# Designing a nanobody against a Neisseriaceae cytoplasmic protein

A phenylalanine ends the chain of the target, a cytoplasmic protein from Neisseriaceae, and all three binding loops (CDRs) of the starting nanobody touch it. The structures and outcomes here come from prediction rather than measurement, so real binding may differ.

Target: MPNRFQVASSSGNKMTNLSTDEALGAAAIAAHQFSFKNKAYLLPPQRCGCFSCLAIFRSTELEEGDFVPEDDGQFTACCPYCGIDSVIGENCGYAITPELLAAMQDYWF

Starting nanobody: QVQLQESGGGLVQAGGSLRLSCAASGSIFSKYKMGWYRQAPGKEREFVAGITRGGYTIYADSVKGRFTISRDNDTVYLQMNSLKPEDTAVYYCAAVLSSSWDRGDRNAYWGQGTQVTVSS

This is the structural model for those sequences.
């Protein structure tokens, strides 16, 4: 059943359930930035997710071989299950939920 | 084996239209998101348009409103309207593995390219 959200409704109302799909979509787009050059922030133990294969796992499952170098000497994580550069961790500020990962999969894959 | 074949390029006057096609082997479109990229002489290859497995479309700002990407089960299309001389380039179809369209060059399978030339 589609949401009844209307464009240009009150932007200050954070209490409506009708804006939930917009918030999830916005998070799916914004969270992607944490899938790049992310080795340093993934080192602390944390919940991680892959938005390609939808696996949820602990950052401690990442091994040295799962990181690829970037041009500036930083490293990007690849999923230990599917190998794709689509890993985010909860320390980015987004809860790692099946819903967020599925929304990211839909938008980015 | 991933195999991509572009067609539909050619010479067209400014303001005209072309439709590019990219044929792929049977399972590719169910497995990979697909994109169109272009490379003008002396320039880096740039992203033009992309379509995800679920049908979301994304466009470079320079082509929004003029180009439309679409797909069926075995072909990806790029409808190019209101063509400008600056659209002149070799256009490439890609099956993209990376989570970003900008990183497609390192994690993509590429077609051979088709030339599009827009005369003023």
């Amino acid at each position: 059943m589609p949401n009844r959200f209307q464009v240009a409704s009150s932007s200050g109302n954070k209490m409506t359930n009708l804006s939930t799909d917009e918030a999830l979509g916005a998070a799916a787009i914004a969270a992607h930035q944490f899938s790049f050059k992310n080795k340093a922030y993934l080192l602390p133990p944390q919940r991680c997710g892959c938005f390609s294969c939808l696996a949820i796992f602990r950052s401690t499952e990442l091994e040295e071989g799962d990181f690829v170098p970037e041009d500036d000497g930083q490293f990007t994580a690849c999923c230990p299950y599917c190998g794709i550069d689509s890993v985010i961790g909860e320390n980015c500020g987004y809860a790692i939920t099946p819903e967020l990962l599925a929304a990211m999969q839909d938008y980015w894959f | 084996q991933v195999q991509l074949q572009e067609s539909g390029g050619g010479l067209v006057q400014a303001g005209g239209s072309l439709r590019l096609s990219c044929a792929a082997s049977g399972s590719i479109f169910s497995k990979y998101k697909m994109g169109w990229y272009r490379q003008a002489p002396g320039k880096e290859r740039e992203f033009v348009a992309g379509i995800t497995r679920g049908g979301y479309t994304i466009y470079a700002d320079s082509v929004k409103g003029r180009f439309t990407i679409s797909r069926d089960n075995d072909t990806v299309y790029l409808q190019m309207n209101s063509l400008k001389p600056e659209d002149t380039a070799v256009y490439y179809c890609a099956a993209v593995l990376s989570s970003s369209w900008d990183r497609g060059d390192r994690n993509a399978y590429w077609g051979q390219g088709t030339q599009v030339t827009v005369s003023s």

Numbering is sequential along each chain, without an antibody scheme. Binder K33, T52, R53 and S99 surround that phenylalanine, target F109, while CDR3 arginines reach the target's acidic E70 and D85. Every swap is made in the binder, on the best design so far.

## Around the target's tail and acidic patch

What does R to Q at position 53 do? Predicted affinity holds about level, and R stays. Both residues rest against target F109 and form a backbone-to-backbone hydrogen bond with it, which requires no positive charge.

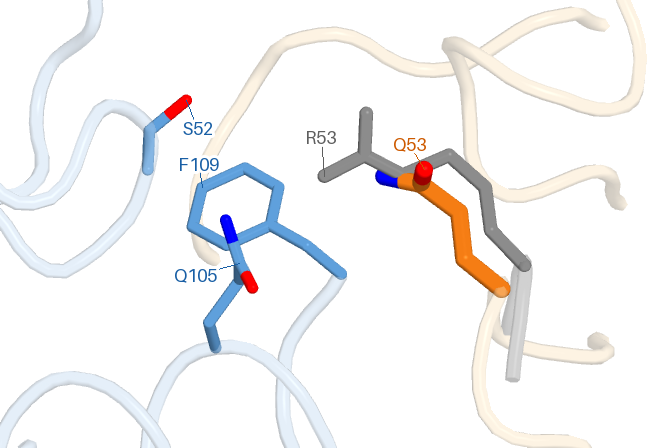
R to Q at 53 near target Q105 and F109, with the old side chain gray, the new one orange and target residues blue. The close-ups each come from a single predicted structure, whose polar contacts are dashed; the discussion ignores those that don't recur across predictions.

How does CDR3 take S to F at position 100 with N to Y at position 107? The candidate ranks better, and both swaps carry forward. S100 only grazes target H32, whereas F100 lies against H32 and F36. Binder Y107 meets target D85, where asparagine has no steady partner. The rings plausibly bury more surface, but the pose shifts and neither can take sole credit.

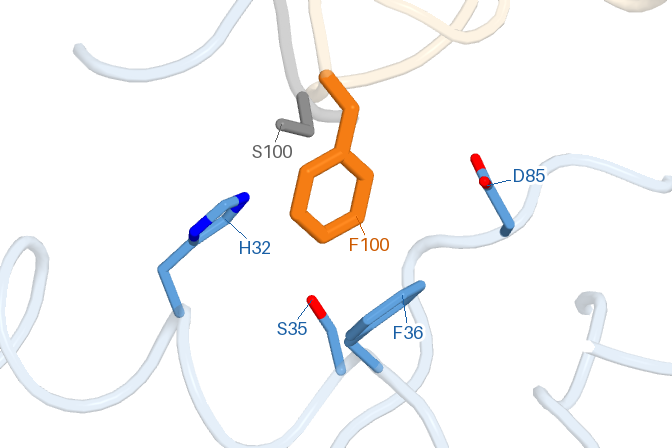
S to F at 100 beside target H32, F36 and D85.

What about K to A at position 33 with Y to K at position 107? Predicted affinity falls sharply. In CDR1, A33 still touches target F109 but lacks the lysine's hydrogen bond to the W108 backbone. Binder K107 leaves target D85, and binder R103 loses its salt bridges as the pose moves. Either swap could be responsible.

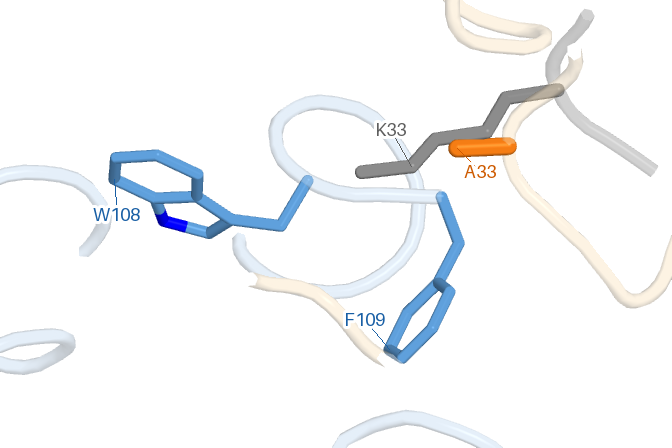
K to A at 33 beside target W108 and F109.

And Y to V at position 107 alone? This ranks far worse. The short, branched valine loses the packing against target D85, and a new salt bridge there from binder R106 apparently cannot compensate.

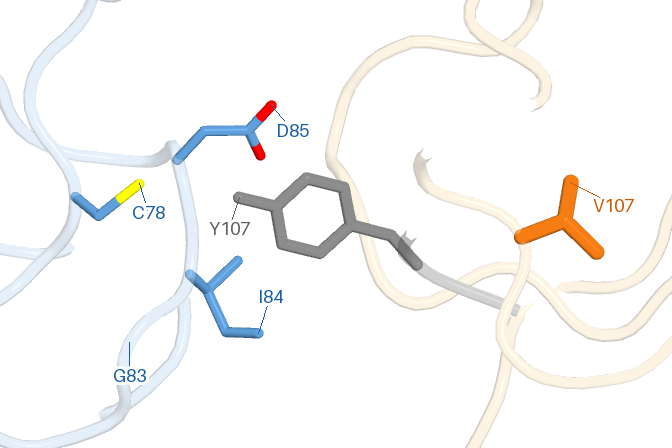
Y to V at 107 near target I84 and D85.

What follows from G to K at position 54, in CDR2? The ranking hardly moves, so G remains. Lysine leans on target D106, which glycine only brushes, but the added contact brings no evident gain.

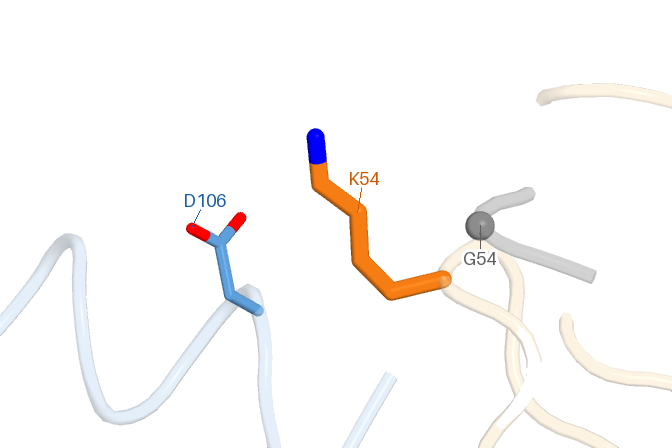
G to K at 54 beside target D106.

## CDR3 and its neighboring loops

How does Y to K at position 56 fare with S to R at position 99? It ranks far lower, and its placement is too uncertain to read contacts. Beforehand, binder Y56 touches target Y107, and binder S99 nestles among target H32, F51 and F109. Arginine may be too large there, though the lost ring could also matter.

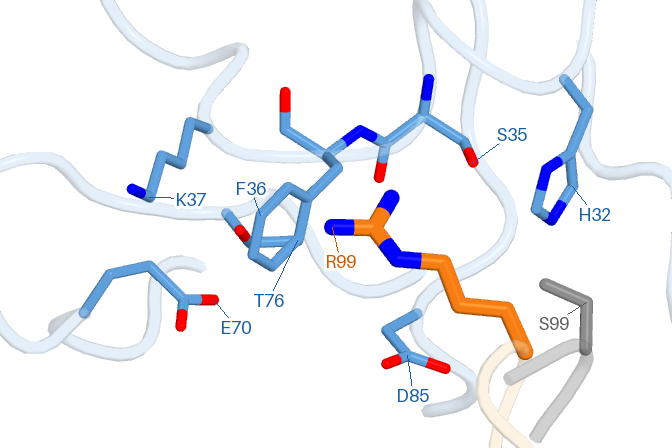
S to R at 99, overlaid on the earlier pose, near target H32, F36 and D85.

What happens with Y to H at position 107? Predicted affinity falls. The smaller ring only skims target D85, suggesting that tyrosine's reach matters as well as its flat shape.

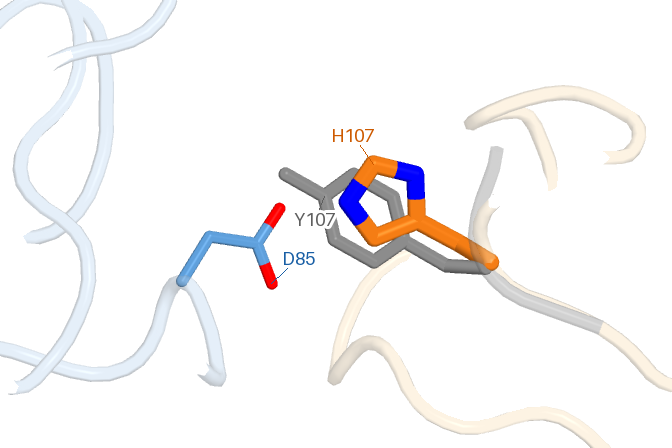
Y to H at 107 beside target D85, with the old binder overlaid on the new pose.

Does S to A at position 99 matter? The candidate ranks about the same, and S is kept. Alanine preserves packing against target F51 and F109, and its backbone bonds to H32 and D85 in a shifted pose. The serine hydroxyl therefore seems dispensable.

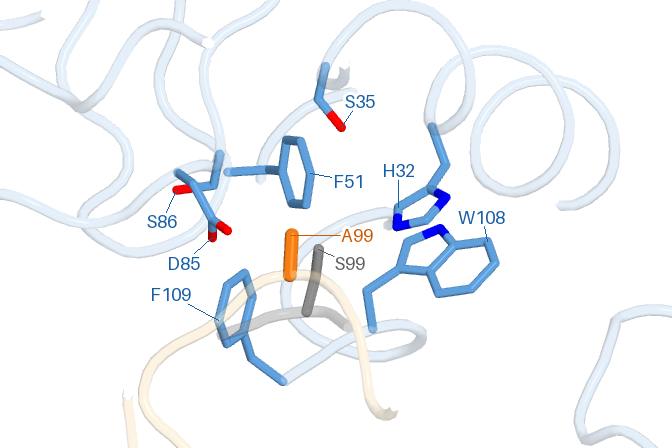
S to A at 99 among target H32, F51, D85 and F109.

Where does L to Y at position 97 lead? Predicted affinity falls steeply. Both side chains touch target I84, but binder Y107 now loses target D85, even as binder T52 gains contacts with the tail. The larger ring may disturb how CDR3 sits.

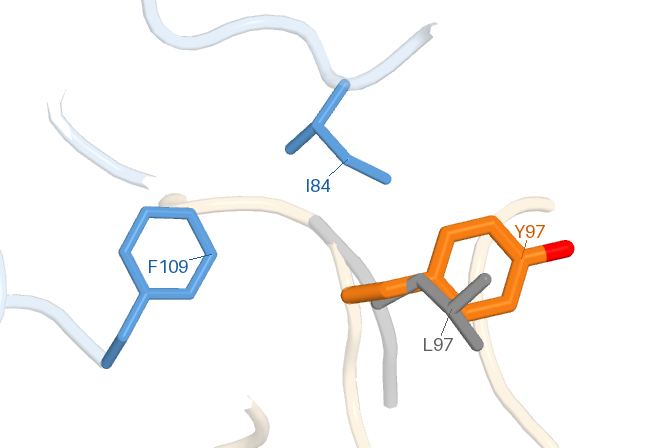
L to Y at 97 beside target I84 and F109.

What of R to E at position 53 with S to R at position 99? The pair ranks far worse and yields no reliable pose. Both original residues touch target F109. Crowding at 99 is again plausible, but so is a penalty for placing glutamate near the target's negatively charged terminus.

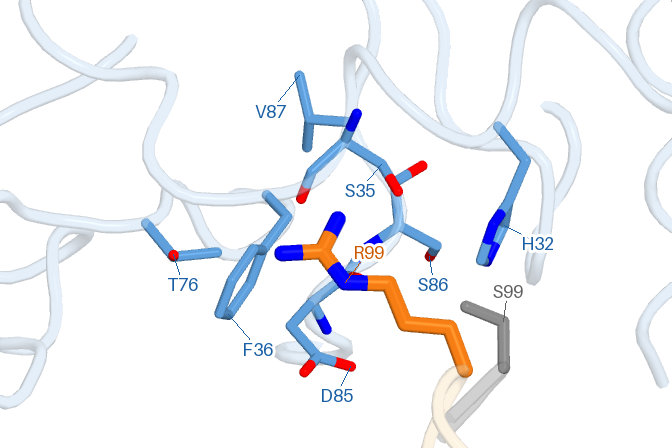
S to R at 99, overlaid on the earlier pose, near target H32, D85 and S86.

How does F to Q at position 100 compare? It ranks much lower. Glutamine keeps contact with target F36 but not H32, and binder Y107 slips off target D85. A broad aromatic face seems to suit these two target rings better than a flexible amide.

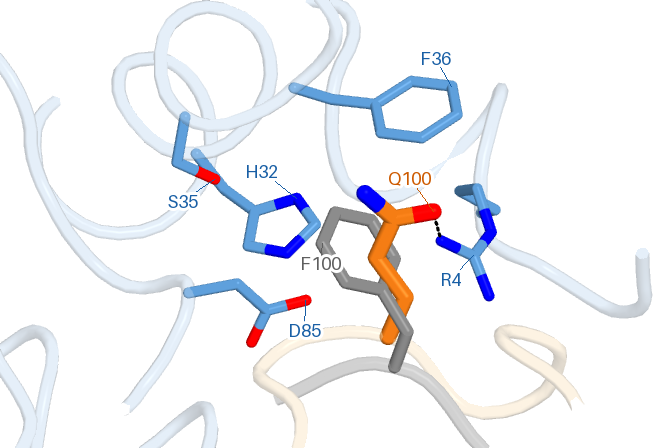
F to Q at 100 beside target H32 and F36.

What comes of Y to H at position 56 with S to G at position 99? Predicted affinity falls a long way. Binder H56 still touches target Y107, but G99 has no side chain to set against target F51 and F109. The pose shifts, and binder L97 and Y107 lose their packing. Glycine may loosen the loop, although its effect is not isolated.

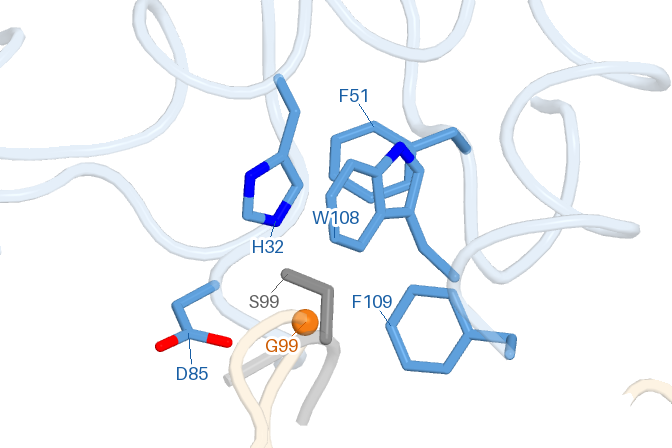
S to G at 99 among target H32, F51 and F109.

What does F to L at position 29, in CDR1, do? Predicted affinity rises, and L29 joins the best design so far. Neither residue steadily touches the target, so the contacts leave this gain unexplained.

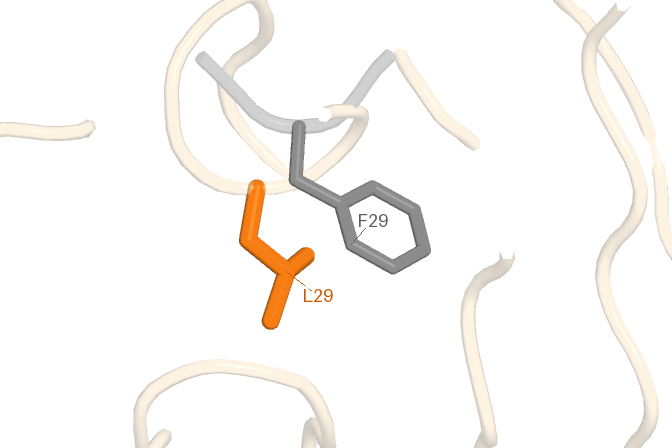
F to L at 29, with no target residue close enough to draw.

How about T to W at position 52 with S to L at position 99? The candidate ranks far lower and cannot be placed with confidence. Two small residues that touch target F109 both become bulky, so either may overfill the space around it.

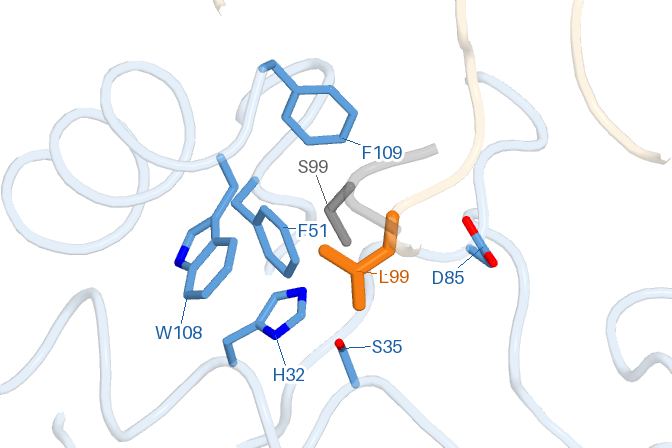
S to L at 99, overlaid on the earlier pose, near target H32, F51 and F109.

And Y to S at position 107? It ranks worse. Serine retains a hydroxyl but makes no lasting contact. As with valine and histidine, the likely cost is the tyrosine's packing against target D85.

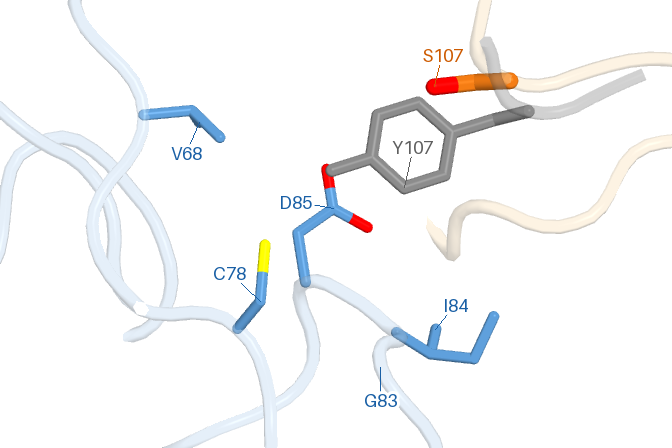
Y to S at 107 near target I84 and D85.

## The CDR2 flank and the CDR3 salt bridges

What happens with I to F at position 58? The candidate ranks higher and becomes the best design so far. Isoleucine touches target F5 and Q6, whereas phenylalanine settles against target Y107 and W108. The pose shifts, and binder Y56 gains a hydrogen bond to target D106. Packing among aromatic rings probably helps hold the tail.

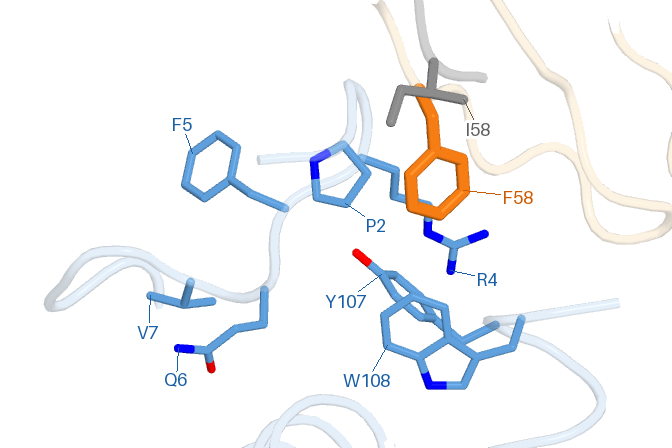
I to F at 58 near target F5, Q6, Y107 and W108.

How does F to I at position 58 fare with R to F at position 103? Predicted affinity falls heavily. Neither new residue holds a contact, so the packing on target Y107 and W108 goes, as do the arginine's salt bridges to target E70 and D85. Both losses probably contribute.

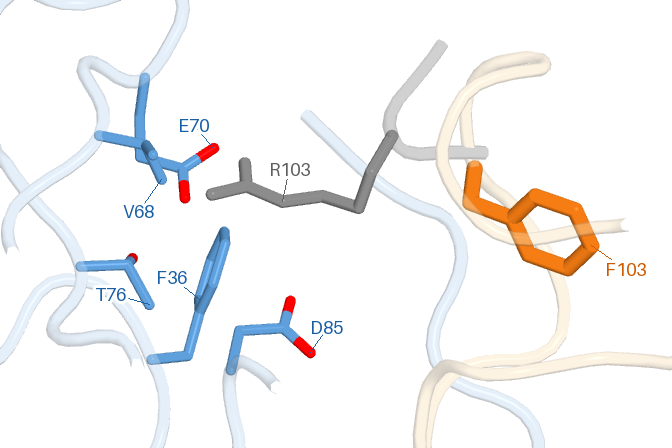
R to F at 103 near target F36, E70 and D85.

What does R to L at position 103 do alone? It ranks lower. Uncharged leucine cannot pair with target E70 and D85, and it also misses target F36. Binder L97 and Y107 lose their packing as the pose shifts, suggesting that the arginine helps anchor CDR3.

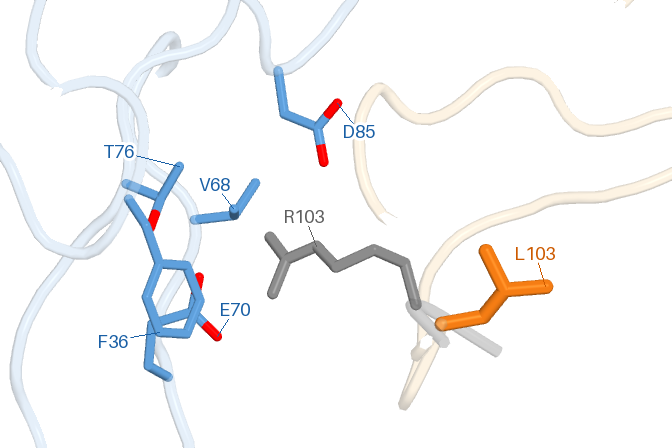
R to L at 103 near target F36, E70 and D85.

## The whole interface

The best design overall carries F to L at position 29, I to F at position 58, S to F at position 100 and N to Y at position 107. It ranks far better than the start, with a confidently predicted interface.

Final nanobody: QVQLQESGGGLVQAGGSLRLSCAASGSILSKYKMGWYRQAPGKEREFVAGITRGGYTFYADSVKGRFTISRDNDTVYLQMNSLKPEDTAVYYCAAVLSSFWDRGDRYAYWGQGTQVTVSS

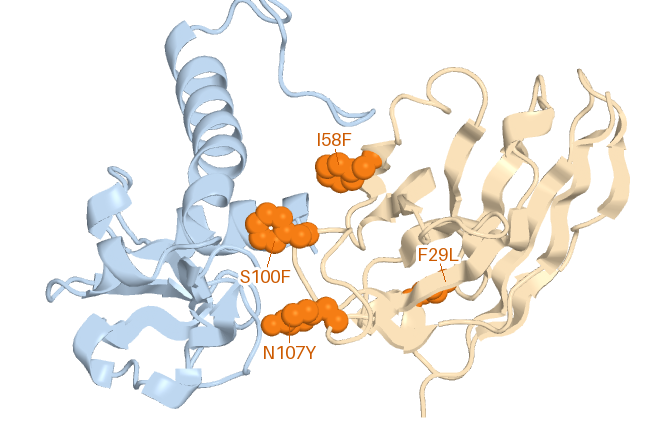
The final complex, with the target pale blue, the binder pale orange and the changed side chains as orange spheres.

The predictions favor a binder that wraps the target's aromatic tail. Binder K33 and R53 hydrogen-bond to its backbone, while T52, Y56 and an aromatic F58 pack along it. In CDR3 they favor leucine at 97 against target I84, serine or alanine at 99 beside target F51 and F109, and phenylalanine at 100 across target H32 and F36. The target's E70 and D85 are best met by arginine at 103, with tyrosine at 107 resting on D85. Leucine at 29 is favored without direct contact.

The predictions argue against smaller residues at binder position 107, tyrosine at 97, glutamine at 100 and hydrophobic replacements at 103. Bulky residues or glycine at 99 also look risky, though they appear only alongside other swaps.